# Side-chain preferences of an antibody Fv against an ArsR-type domain

The target was a bacterial HTH arsR-type domain-containing protein. Its site comprised an arginine-bearing helix near the C-terminus and the surface around it.

Target sequence: MSPRKCVNLESSESTPVPDRSQDDAELARLAWAIAHPARVRILRLLLAQEACVCGDLVSQLDLAQSTVSQHLKILKESGLVVGEIDGVKTCYGVNPAALRRLRVLIAEF

Starting Fv: VH: EVQLVESGGGLVQPGGSLRLSCAASGFTKSNSYDNWVRQAPGKGLEWVGEILHYSTTSTTHYAESVKGRFTISRDDSKNSLYLQMNSLKTEDTAVYYCARDDFSSRRKRWVPVPFFPWGQGTTVTVSS VL: DIVMTQTPLSLSVTPGQPASISCKSSQSLQFSGGKSYLNWVLQKPGQSPQRLIYEASKRASGVPDRFSGSGSGTDFTLKISRVEAEDVGVYYCMQYYGWFTFGQGTKLEIK

Numbering is sequential along each chain. Binder residues are prefixed VH or VL, and unprefixed residues belong to the target. All structures and binding effects were computed, and none was tested experimentally.

Initially, VH Glu50 formed salt bridges with Arg100 and Arg101, VH Tyr33 and VH Leu52 covered Ala97, and the VL loops lay along Arg100, Arg103 and Val104. Each round edited the template, meaning the best design so far.

## 1. VH E50N and VH W110M

The pair VH E50N and VH W110M was predicted to lower affinity. The variant could not be placed reliably on the target. Neutral asparagine could not reproduce the CDR-H2 salt bridges to Arg100 and Arg101, a plausible cause, although VH Trp110, which had grazed Pro96, was lost simultaneously.

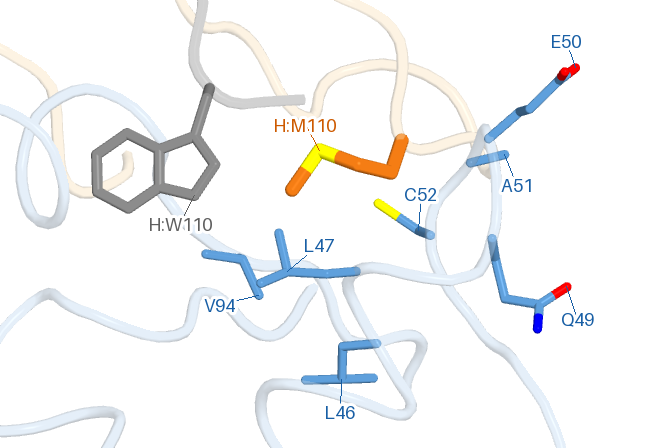
VH W110M overlaid on the earlier pose near target Glu50, Cys52 and Val94, with the old side chain gray, the new orange and target residues blue. Here and below, any dashes link polar atoms that lie close in one sampled model; the text counts only contacts that most of the models share.

## 2. VH F103V and VH R109Y

After VH F103V and VH R109Y, modelled binding remained comparable, and the template was retained. In CDR-H3, phenylalanine had covered Val82, Asn95 and Pro96, whereas the smaller valine reached only Asn95. Tyrosine lost the arginine's marginal contact with target Glu50. New packing of VH Tyr54 against Arg29 may have compensated.

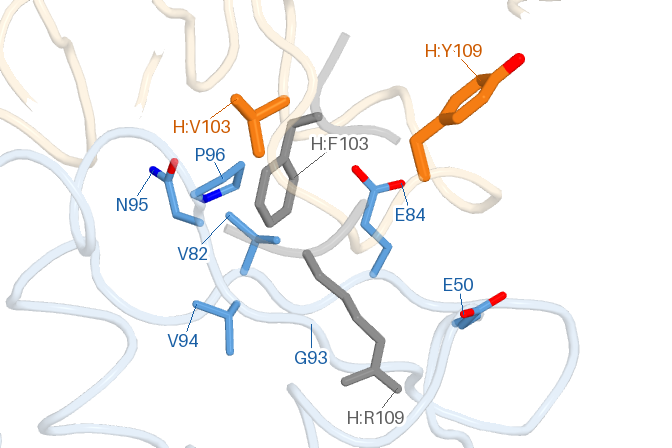
VH F103V and VH R109Y with target Glu50, Val82, Asn95 and Pro96.

## 3. VH Y33L and VH K108G

With VH Y33L and VH K108G, predicted association was favored over the template, and both edits were adopted. The CDR-H1 leucine stayed against Ala97 but gave up tyrosine's hydrogen bond to Arg100. The CDR-H3 glycine brushed Ala51 and Cys52, where lysine had brushed target Glu50. An aliphatic partner may have suited Ala97, or glycine may have relaxed the loop, but the contacts offered no clear explanation.

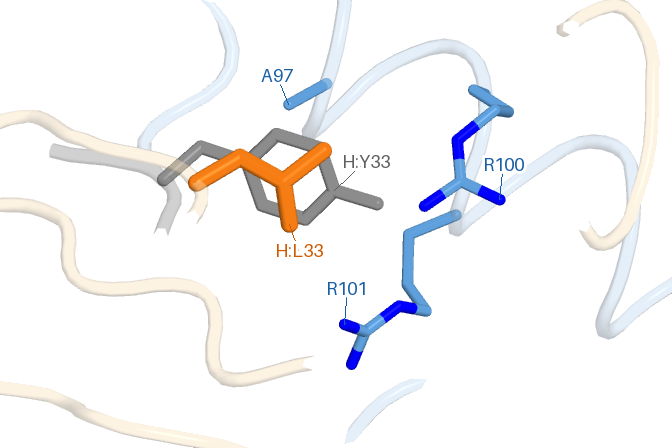
VH Y33L beside target Ala97, Arg100 and Arg101.

## 4. VH S105W and VL W99L

The estimate for VH S105W and VL W99L was a gain in affinity, and this variant became the template. Serine had lacked a stable partner, whereas the large tryptophan lay against Glu84 and hydrogen-bonded to it. The CDR-L3 leucine kept Val104 but relinquished Arg101 and a hydrogen bond to Glu108. Extending CDR-H3 over the target's strand plausibly helped, although neither edit was tested alone.

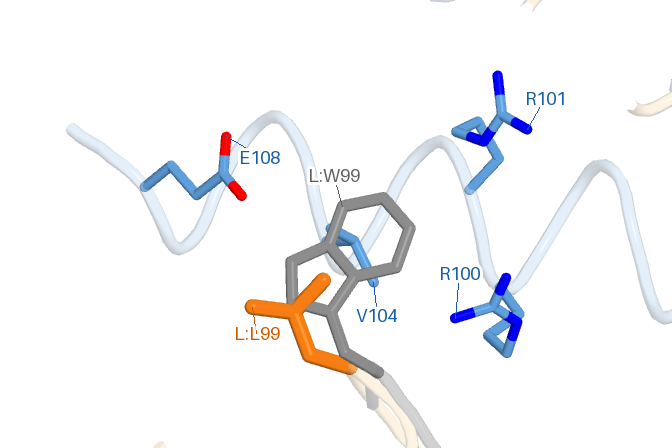
VL W99L with target Arg101, Val104 and Glu108.

## 5. VH T59N, VH W110L and VL F100E

Following VH T59N, VH W110L and VL F100E, computed binding deteriorated sharply. No dependable complex emerged. In the template, VH Thr59 hydrogen-bonded to Glu26 and Arg101, VH Trp110 rested on Val82 and Gly93, and VL Phe100 lay against Arg100. Disturbing any of these could have been responsible.

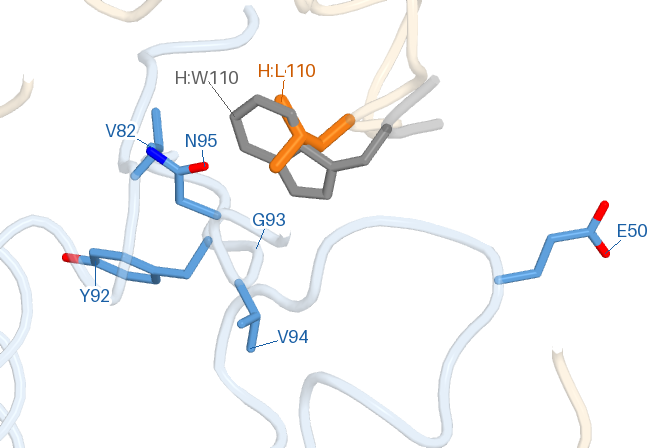
VH W110L near target Val82, Tyr92 and Gly93.

## 6. VL F31H and VL G33A

For the Fv carrying VL F31H and VL G33A, predicted association was on par with the template, which stayed unchanged. In CDR-L1, histidine retained Leu47 but lost Leu99 and Arg103, while alanine added contact with Leu47 and Ala48. These changes may have cancelled out.

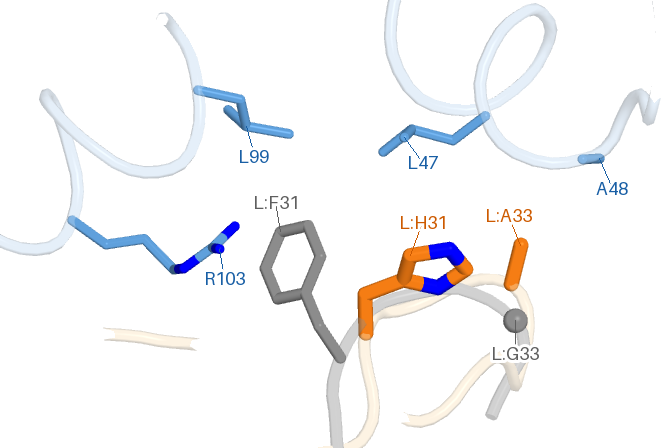
VL F31H and VL G33A with target Leu47, Ala48, Leu99 and Arg103.

## 7. VH R109Y and VL F100Y

Together, VH R109Y and VL F100Y gave a large predicted loss in affinity. The binding geometry was uncertain. VH Arg109 had no persistent contact, and its replacement had been tolerated in round 2, so suspicion fell on VL F100Y. Its added hydroxyl may have been difficult to accommodate where phenylalanine met Arg100.

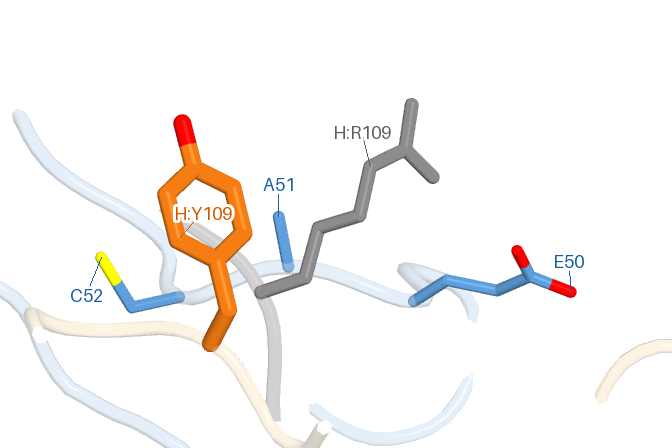
VH R109Y near target Glu50, Ala51 and Cys52.

## 8. VH F103Y and VL F100K

Modelled binding weakened after VH F103Y and VL F100K. Tyrosine preserved the packing against Pro96 and Ala97, but lysine replaced a nonpolar contact with a positive charge beside Arg100. VH Glu50 also lost its salt bridge to Arg101. Charge repulsion was therefore the likelier explanation.

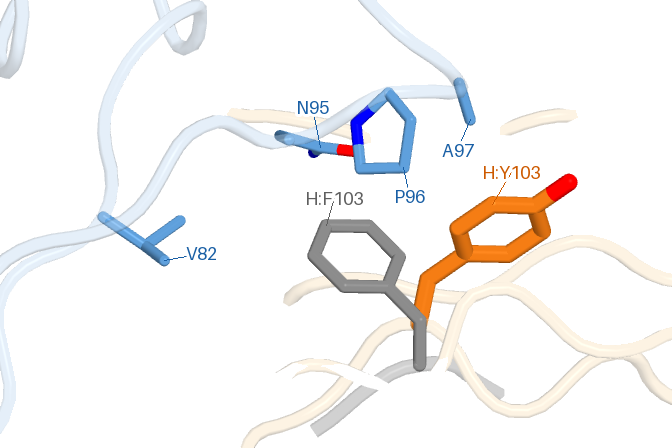
VH F103Y with target Val82, Asn95, Pro96 and Ala97.

## 9. VH L33Q, VL F31Y and VL Y97H

With VH L33Q, VL F31Y and VL Y97H, computed association was strongly disfavored relative to the template. Glutamine still met Ala97, and histidine preserved the contacts with Arg103, but VL Tyr31 disengaged from Leu47, Leu99 and Arg103. The bridge from VH Glu50 to Arg101 again disappeared. That loss, or a polar amide against nonpolar Ala97, may have contributed.

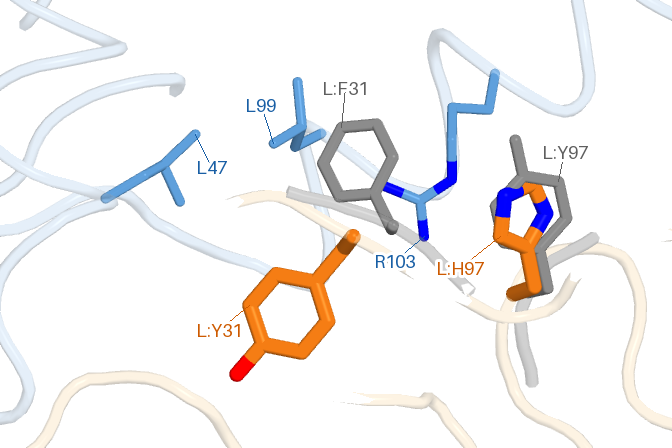
VL Y97H and VL F31Y with target Leu47, Leu99 and Arg103.

## 10. VH V113S, VL F31H and VL Y37F

The edits VH V113S, VL F31H and VL Y37F were predicted to raise affinity and were carried forward. VH position 113 made no lasting contact before or after, histidine kept only Leu47, and phenylalanine met Arg103 as tyrosine had. The benefit may have been indirect: VH Phe103 gained Val94, and VH Tyr54 exchanged Ser78 for Arg29 and a hydrogen bond to Glu26.

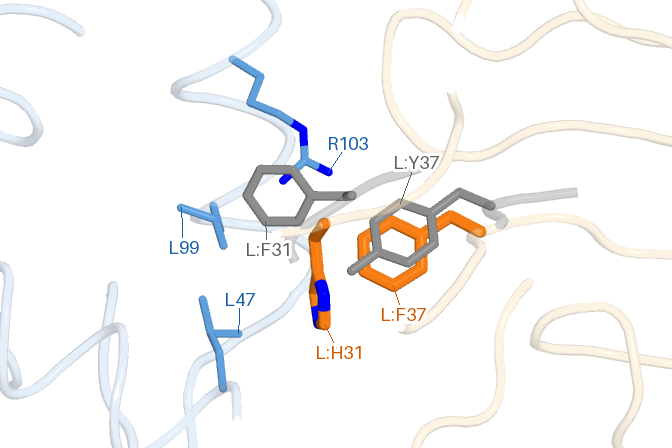
VL F31H and VL Y37F beside target Leu47, Leu99 and Arg103.

## 11. VH L33K, VH F103L, VL Y96R and VL Y97S

After VH L33K, VH F103L, VL Y96R and VL Y97S, predicted binding fell steeply. No trustworthy arrangement was obtained. Lysine and arginine introduced positive charge near an already basic helix, while leucine and serine removed rings that had covered the Val82–Pro96 patch and Arg103, respectively. Both repulsion and poorer packing were plausible.

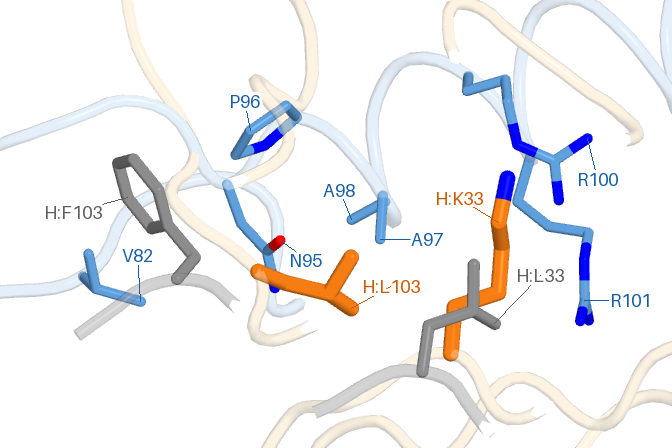
VH F103L and VH L33K overlaid on the earlier pose, with target Val82, Pro96, Ala97 and Arg100.

## 12. VH L33I, VH E50T, VL Y96N and VL G98A

For the variant bearing VH L33I, VH E50T, VL Y96N and VL G98A, modelled association was far less favorable than for the template. Threonine abolished the salt bridges to Arg100 and Arg101, alanine lost glycine's backbone hydrogen bond to Arg100, and the Fv shifted. Isoleucine and asparagine engaged Arg100 without rescuing the design. As in round 1, removing the acidic side chain was the leading suspect.

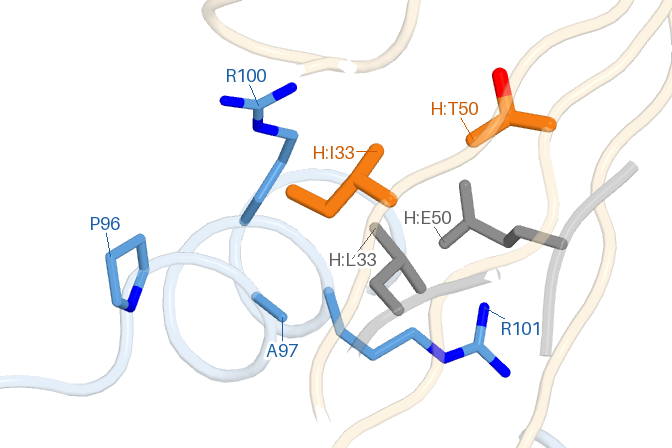
VH L33I and VH E50T with target Ala97, Arg100 and Arg101.

## 13. VH F103V and VL G98P

The prediction for VH F103V and VL G98P was a large loss in affinity. Valine kept Pro96 but lost Val82, Val94 and Asn95, while proline retained the backbone hydrogen bond to Arg100. The Fv moved, and VH Glu50 no longer paired with Arg101. Because valine had been tolerated in round 2, the damage may have reflected the altered template or proline's rigidity.

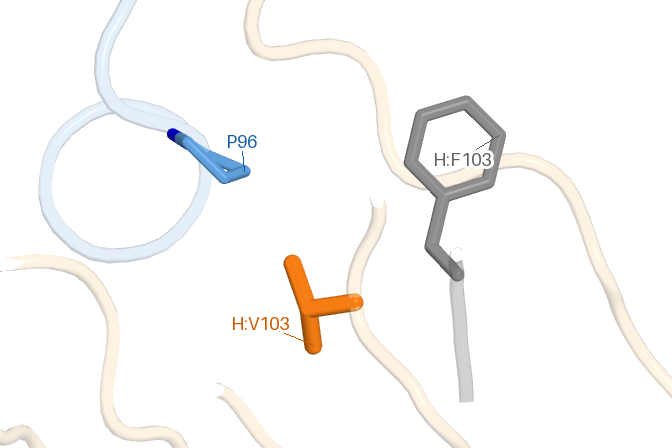
VH F103V beside target Pro96, with the old binder overlaid on the new pose.

## 14. VH H53K, VH R107G, VL G98L and VL F100P

Computed binding improved after VH H53K, VH R107G, VL G98L and VL F100P, and all were kept. Neither VH position steadily touched the target. Leucine traded glycine's backbone hydrogen bond to Arg100 for packing against Arg103 and Val104. Proline only skimmed Arg100, which gained a salt bridge with VH Asp101 and packing from VL Tyr96. Removing the ring may have made room for these partners, although no edit was isolated.

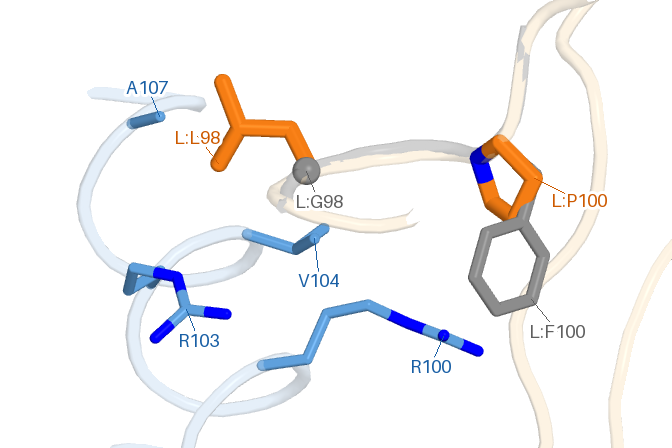
VL G98L and VL F100P with target Arg100, Arg103, Val104 and Ala107.

## The final design and the target's preferences

Round 14 produced the best design, predicted to bind far better than the starting Fv.

Final Fv: VH: EVQLVESGGGLVQPGGSLRLSCAASGFTKSNSLDNWVRQAPGKGLEWVGEILKYSTTSTTHYAESVKGRFTISRDDSKNSLYLQMNSLKTEDTAVYYCARDDFSWRGGRWVPSPFFPWGQGTTVTVSS VL: DIVMTQTPLSLSVTPGQPASISCKSSQSLQHSGGKSFLNWVLQKPGQSPQRLIYEASKRASGVPDRFSGSGSGTDFTLKISRVEAEDVGVYYCMQYYLLPTFGQGTKLEIK

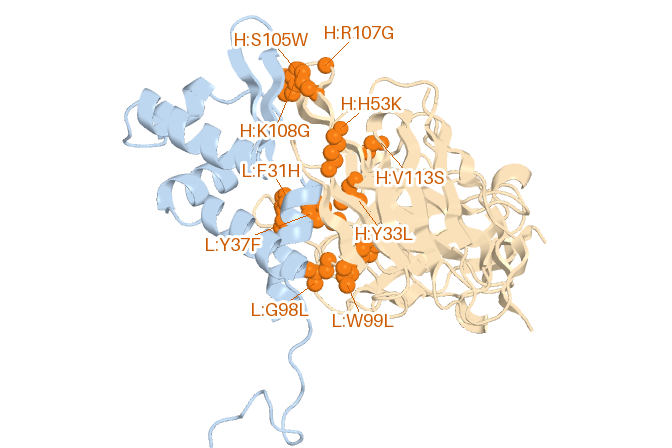
The final complex, with the target pale blue, the binder pale orange and side chains differing from the start as orange spheres.

The predictions favored acidic partners for the basic helix: VH Glu50 for Arg100 and Arg101, joined by VH Asp101 at Arg100. VH Thr59 and VH Tyr54 supplied hydrogen bonds to Glu26.

Around this polar center, they favored nonpolar packing, with VH Leu33 and VH Leu52 over Ala97, VL Leu98 and VL Leu99 over Val104, and the rings of VL Phe37 and VL Tyr97 along Arg103. Large aromatics at VH positions 103, 105 and 110 covered the target's strands.

Since edits always came in groups, individual preferences remained inferences. The predictions disfavored designs that neutralized VH Glu50 or broke its bridge to Arg101, shrank VH Trp110, added positive charge near Arg100, or replaced the nonpolar side chains at VH position 33 or VL position 100 with polar or charged ones.